The target is an RNA polymerase sigma-70 factor of the ECF subfamily, from Bacillaceae. Its site is mostly helical, a hydrophobic surface bordered by polar and charged side chains.

Target sequence: MSESGLTLSEQFISTELDWLEEVINQHGQMVQRITYTYVKDHATAEDLTQEIFLKVYRKIDSFHFDSSFKTWIYRIAINHCKDYLKSWHYRHVLVNEYKVMHTQGSVANSVSLQAGETAQNEQLVNAVLALPIRYREVIFLFYYEDLSIKMIAKITKSKEGTIKARLNRARKILRKQLEQEGYHERSIEQS

The starting binder, 64 residues in three helices: MSKEEEIKELKKEIRKIAKSHNSPIIMFKYLVGMVAIDILLEEKDEEKAVKIAYKLYEKLKKLQ

The predicted pose of the binder on its target:
Amino acid sequence: MSESGLTLSEQFISTELDWLEEVINQHGQMVQRITYTYVKDHATAEDLTQEIFLKVYRKIDSFHFDSSFKTWIYRIAINHCKDYLKSWHYRHVLVNEYKVMHTQGSVANSVSLQAGETAQNEQLVNAVLALPIRYREVIFLFYYEDLSIKMIAKITKSKEGTIKARLNRARKILRKQLEQEGYHERSIEQS
Amino acid sequence: MSKEEEIKELKKEIRKIAKSHNSPIIMFKYLVGMVAIDILLEEKDEEKAVKIAYKLYEKLKKLQ
Repeated sequence: MSESGLTLSEQFISTELDWLEEVINQHGQMVQRITYTYVKDHATAEDLTQEIFLKVYRKIDSFHFDSSFKTWIYRIAINHCKDYLKSWHYRHVLVNEYKVMHTQGSVANSVSLQAGETAQNEQLVNAVLALPIRYREVIFLFYYEDLSIKMIAKITKSKEGTIKARLNRARKILRKQLEQEGYHERSIEQS
Repeated sequence: MSKEEEIKELKKEIRKIAKSHNSPIIMFKYLVGMVAIDILLEEKDEEKAVKIAYKLYEKLKKLQ
């Protein structure tokens, strides 16, 4: 039988591949949702998701069990996205500096408009994506991922009071943007 | 059941539907709706919060 044909190195490789596949199966959709919240388009989010799981694989030996594995993955994912955005902004400043004094093209049209989706769907996506990242992330983690303020504070390395304040500010900003686009009026007047 | 409990149960159902689609558009509709519900609850307008929760639920059921 072929069972005894595996070398120790082949057994280690198979075990590591099984482990990584399991981590991706359990956390892949969560990580993908996180990346999309930060980087605004699906293709970039897919690339970052793969990079994040490679980081998880490389960093697993440094996991100290002083937080849950899920919290640890959240931190890796969020930090990776923020590093990507810092790198993008640095390159954008250098390349576009001679243009920056005049106008600024919006990138909110990257996914929805090219797909031929309705203007209302774009308005909803744009309202959330127009939030500054620190507000957008707390809204996403609190409402979509259903995380406690305490957990969000641990993930973002912030104080709980800061997270509460960011949630309050984010709700006010989003409410005003949606009222200007008519969403709030439709939602409220239906009785 | 109280309106607060009714909203809590509706939020659970709304979340389940939204996450089953894995769609950015549905995710953002869910976020906007949940923020609106919580704003109304902070303003003590539970009756409007329930109506918006049912409306969000119905909208999400109609989406693919």

All structures and binding effects described here are predicted by computation, and none has been measured. Each variant is compared with the working design, the best so far. Mutated residues belong to the binder, and the residues they contact belong to the target.

## Position 31

L31, in binder helix 2, rests against target I139, Y143 and Y144. What does the polar mutation L31Q do?

The ranking hardly moves, so leucine stays. Q31 touches I139, F140 and Y144, suggesting that a side chain of similar size can fill this space.

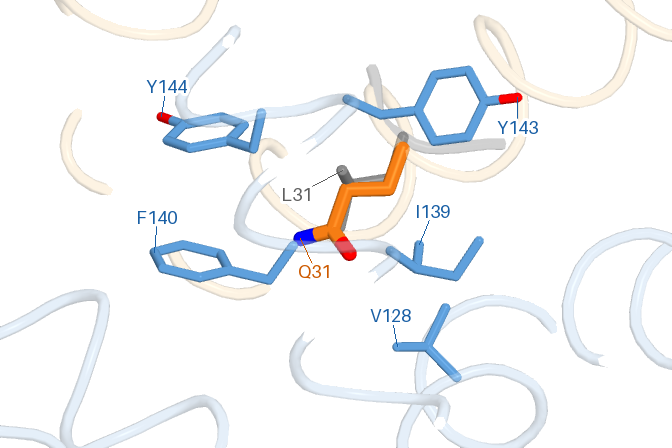
L31Q among target I139, F140, Y143 and Y144, with the old side chain gray, the new one orange and target residues blue. Dashes in these pictures mark polar contacts in a single prediction; only those that persist from model to model count as bonds in the text.

## Position 29

K29, in helix 2, hydrogen-bonds to target N121. How does K29Y fare?

It ranks about the same and is not kept. The tyrosine cannot be placed reliably, so its contacts offer no explanation.

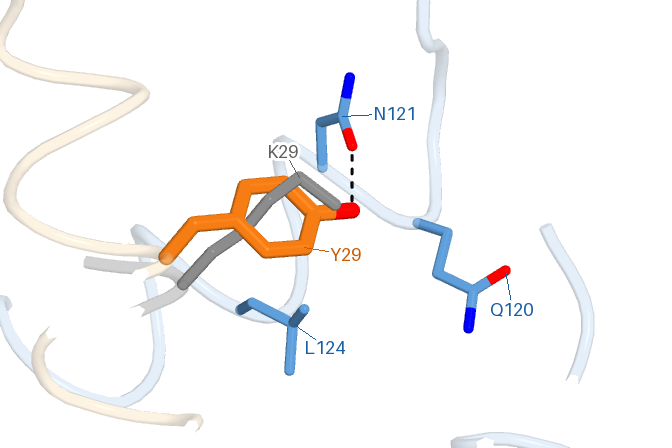
K29Y beside target Q120, N121 and L124.

## Position 42

E42, late in helix 2, forms a salt bridge with target R171. What follows from E42M?

Predicted affinity is far higher, and M42 enters the working design. Methionine lies against R171, whose hydrocarbon stem may favor a nonpolar neighbor here. The gain comes despite losses elsewhere, including binder Y30's hydrogen bond to the Y143 backbone.

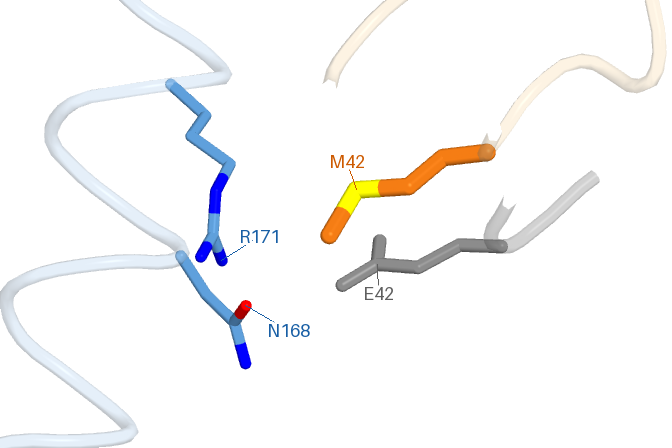
E42M with target N168 and R171.

## Positions 19, 40 and 59

K19 in helix 1 touches target Y144 and hydrogen-bonds to its backbone. L40 in helix 2 grazes Y183, and K59 in helix 3 pairs with E117. How do K19H, L40M and K59A rank together?

They rank better and are kept. H19 preserves both Y144 interactions, M40 grazes R175, and A59 has no stable contact. Binder R15 loses its salt bridge to D146. Less positive charge near target R33 may help, though no mutation is tested alone.

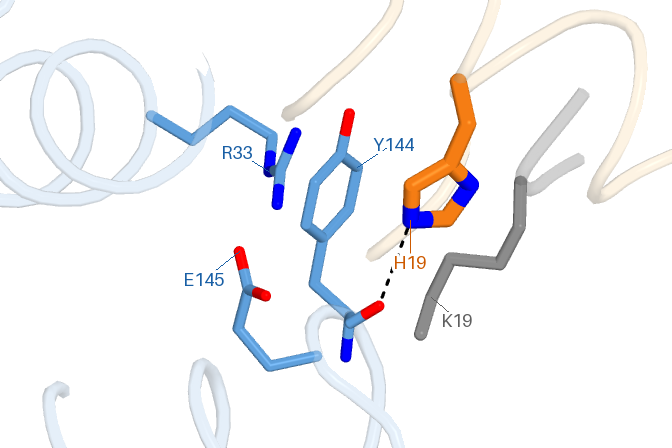
K19H near target R33, Y144 and E145.

## Positions 28 and 34

In helix 2, F28 nestles among target Y36, V125, V128 and L129, while M34 brushes Y143. What is the effect of F28M with M34A?

Predicted affinity is higher, and both carry forward. M28 keeps the same partners, and A34 settles against Y143. A flexible chain and a smaller one may together let the helix seat more comfortably.

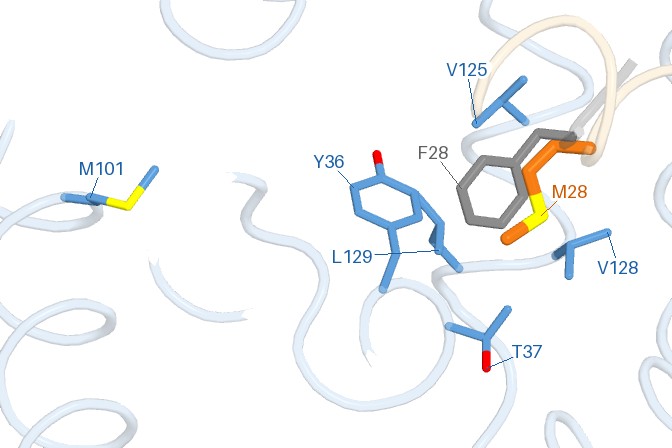
F28M among target Y36, V125, V128 and L129.

## Positions 15, 27 and 48

R15 in helix 1 hydrogen-bonds to the target's Y144 backbone and touches D146. M27 in helix 2 contacts R33, Y36, F140 and Y144, and K48 in helix 3 bonds to the Y183 backbone. Where do R15T, M27I and K48V leave the design?

It ranks worse, so they are dropped. T15 and V48 make no lasting contact, and I27 no longer reaches Y36. The shorter, branched side chains probably lack the necessary reach.

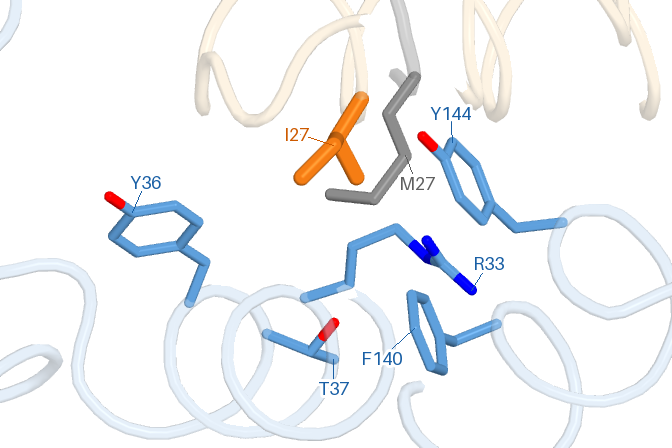
M27I with target R33, Y36, F140 and Y144.

## Position 52

I52, in helix 3, has no consistent target contact in the working design. Does I52L matter?

Predicted affinity is lower, and isoleucine stays. L52 also lacks a steady partner, and binder A18 and N22 even gain hydrogen bonds, so the contacts do not explain the decline.

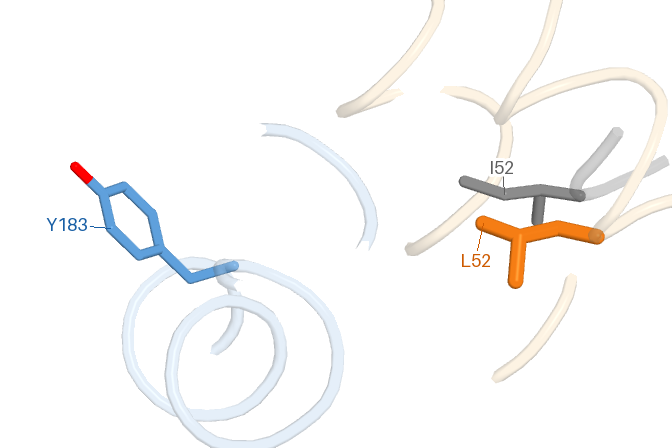
I52L with target Y183.

## Positions 24, 36 and 39

Along helix 2, P24 touches target Y36 and H42, A36 touches L178, and I39 touches R171 and R175. What do P24N, A36L and I39L bring?

The variant ranks better and becomes the working design. N24 stays against Y36 and hydrogen-bonds to R33 and H42, while L36 meets L178 and L39 meets R175. Binder N22 also bonds to R33. Added polar bonds and fuller packing may both contribute.

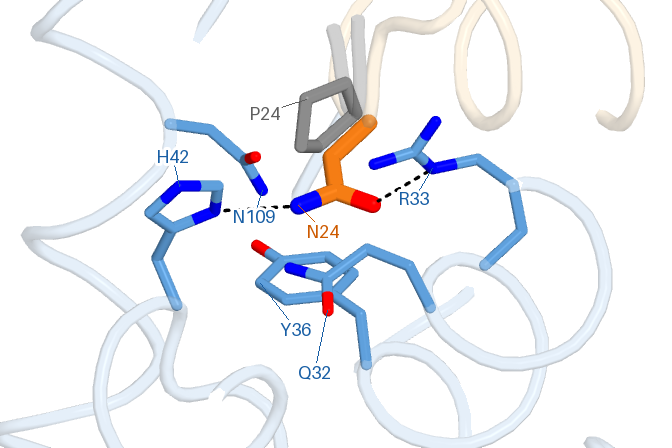
P24N beside target R33, Y36 and H42.

## Positions 22, 29 and 59

Loop residue N22 touches target Q29 and hydrogen-bonds to R33. Binder K29 now only skims N121, and A59 has no regular partner. How does the combination N22H, K29I and A59R compare?

Its predicted affinity is higher, and all three are adopted. H22 hydrogen-bonds to target Q29, I29 covers N121, L124 and V125, and R59 bonds to Q120 and N121 while touching L124. Binder K62 gains a salt bridge with E117. Broader coverage of this target helix is a plausible reason.

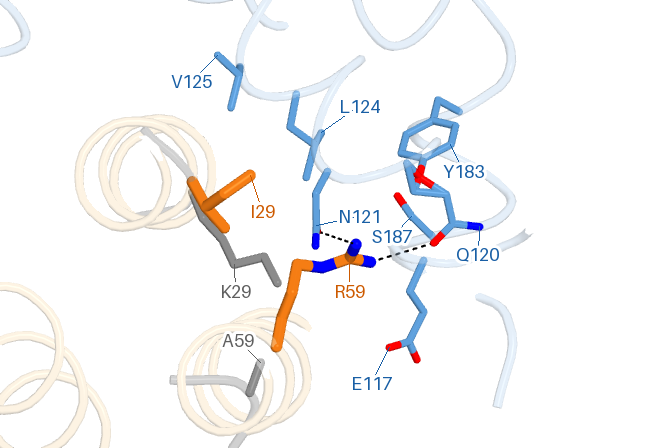
A59R and K29I with target Q120, N121, L124 and V125.

## Positions 15, 38 and 59

R15 hydrogen-bonds to the target backbone at Y143 and Y144. D38 in helix 2 bonds to Y143 and pairs with R171, while R59 engages Q120, N121 and L124. What happens with R15N, D38P and R59P?

This variant ranks far worse and is discarded. No reliable bound arrangement emerges. Proline lacks the backbone NH that helices depend on, so two helices may be distorted as well as losing polar contacts.

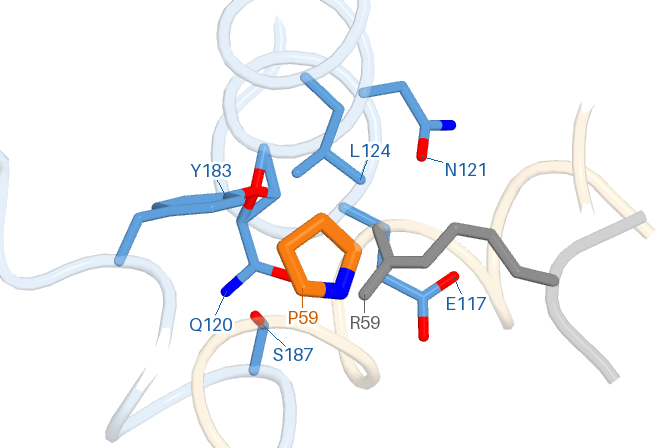
R59P laid onto the earlier design's pose, near target Q120, N121 and L124.

## Positions 25, 27 and 51

I25 in helix 2 grazes target V125, M27 lies against R33, F140 and Y144, and K51 in helix 3 touches E189. How do I25W, M27H and K51R perform?

Predicted affinity is far lower, and none is kept. W25 spreads over N121, E122 and V125, R51 forms a salt bridge with E189, and H27 hydrogen-bonds to Y144 but leaves F140. Burying a polar histidine or accommodating tryptophan may cost more than the new contacts return.

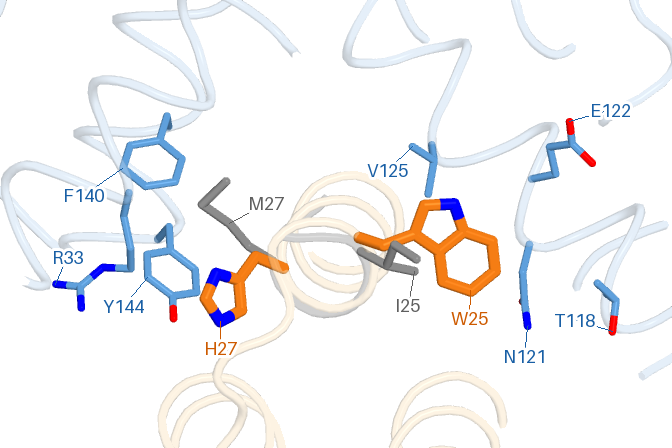
M27H and I25W with target N121, E122, V125, F140 and Y144.

## Positions 15, 24 and 43

R15 bonds to the target backbone and touches D146, N24 bonds to R33 and H42, and E43 in helix 2 pairs with R175. What comes of R15E, N24L and E43F?

They rank far worse, leaving the working design unchanged. E15 has no stable partner, L24 retains only Y36, and F43 scarcely reaches R175. The lost polar interactions are the likely cause, and D146 may also repel E15.

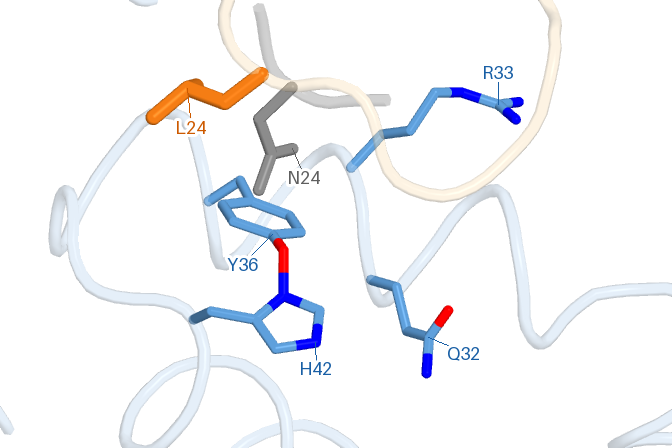
N24L near target R33, Y36 and H42.

## Positions 30, 55 and 63

Y30 in helix 2 again hydrogen-bonds to the target's Y143 backbone and leans on Y144. In helix 3, K55 touches I188 and L63 brushes N121. What results from Y30I, K55R and L63P?

The set is rejected, with far lower predicted affinity. R55 adds a bond to the S187 backbone, but I30 keeps only Y144, and P63 has no steady contact. Binder R15, A18 and H19 each lose a hydrogen bond, which suggests a weakened network around Y143 and Y144. Proline may also fray the helix end.

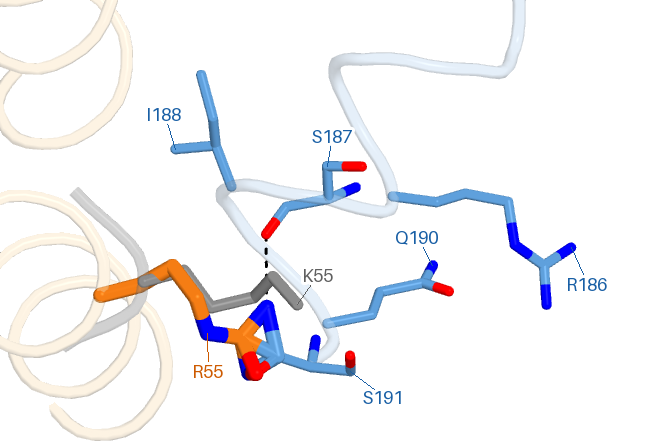
K55R beside target S187, I188 and Q190.

## Positions 30, 31 and 63

Y30 engages target Y143 and Y144, L31 sits among those two, I139 and F140, and L63 skims N121. How do Y30E, L31F and L63M fare?

They rank far worse and are set aside. The complex is too uncertain to assign contacts. Losing the ring at 30 or crowding at 31, where slimmer glutamine is tolerated, could be responsible.

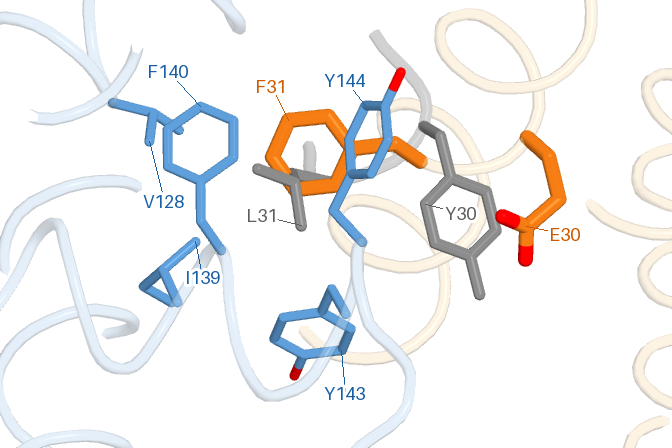
L31F and Y30E with target I139, F140, Y143 and Y144.

## Positions 30, 34 and 48

Y30 bonds to the backbone of target Y143, A34 rests on that same residue, and K48 now grazes E189. What do Y30F, A34G and K48L change?

Predicted affinity is lower, so the working design stands. F30 touches Y144 but lacks the hydrogen-bonding hydroxyl, G34 hardly meets Y143, and L48 lies against E185 and E189. A looser hold on Y143 and glycine's poor helix propensity may both count.

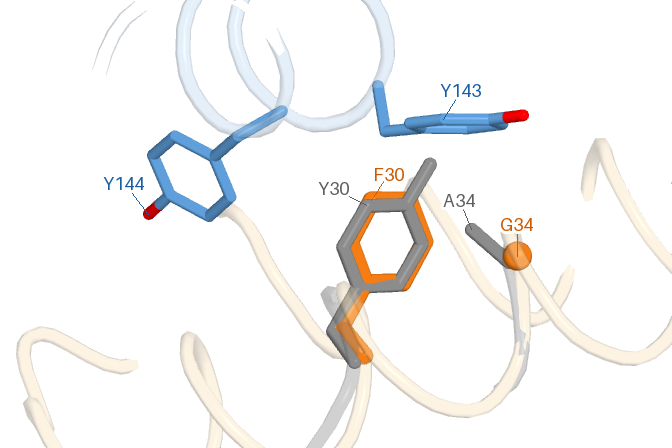
Y30F and A34G beside target Y143 and Y144.

## Positions 18, 30 and 36

The backbone of A18, in helix 1, hydrogen-bonds to target Y144. Y30 contacts Y143 and Y144, and L36 touches L178 and I188. Where do A18R, Y30W and L36R rank?

They rank far worse and are not retained. R18 has no lasting contact, W30 touches both tyrosines without the hydrogen bond, and R36 pairs with E185. The binder shifts and its R15 loses hold of the target, perhaps because the larger side chains do not fit the earlier arrangement.

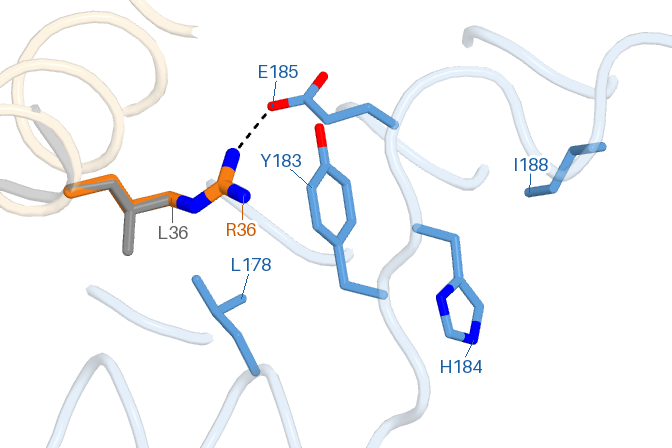
L36R with target L178, Y183, E185 and I188.

## The best design

The best design ranks far better than the start and has a confidently predicted interface. It carries K19H, N22H, P24N, F28M, K29I, M34A, A36L, I39L, L40M, E42M and K59R, the last by way of alanine.

Its sequence: MSKEEEIKELKKEIRKIAHSHHSNIIMMIYLVGAVLIDLMLMEKDEEKAVKIAYKLYERLKKLQ

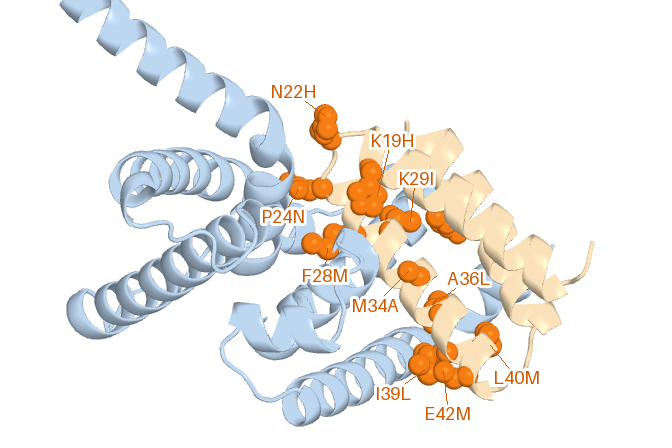
The final complex, with the target pale blue, the binder pale orange and side chains that differ from the start as orange spheres.

## What this target wants

The predictions favor a largely nonpolar face on binder helix 2. M27, M28, I29, L31 and V35 cover the target surface around Y36, V125, I139 and F140, with small A34 against Y143 and L36 against L178. Methionine at 42, against R171, is the only improvement isolated to one mutation.

Around this face, they favor hydrogen-bonding side chains: binder R15, H19, Y30 and D38 for target Y143 and Y144, N24 for R33 and H42, and R59 for Q120 and N121. Acidic E43 complements target R175.

They disfavor prolines at 38, 59 and 63, leucine at 52, and every tested replacement of binder R15, M27 or Y30, although most of this evidence comes from combined mutations. New peripheral contacts do not raise predicted affinity in variants that also lose hydrogen bonds around target Y143 and Y144.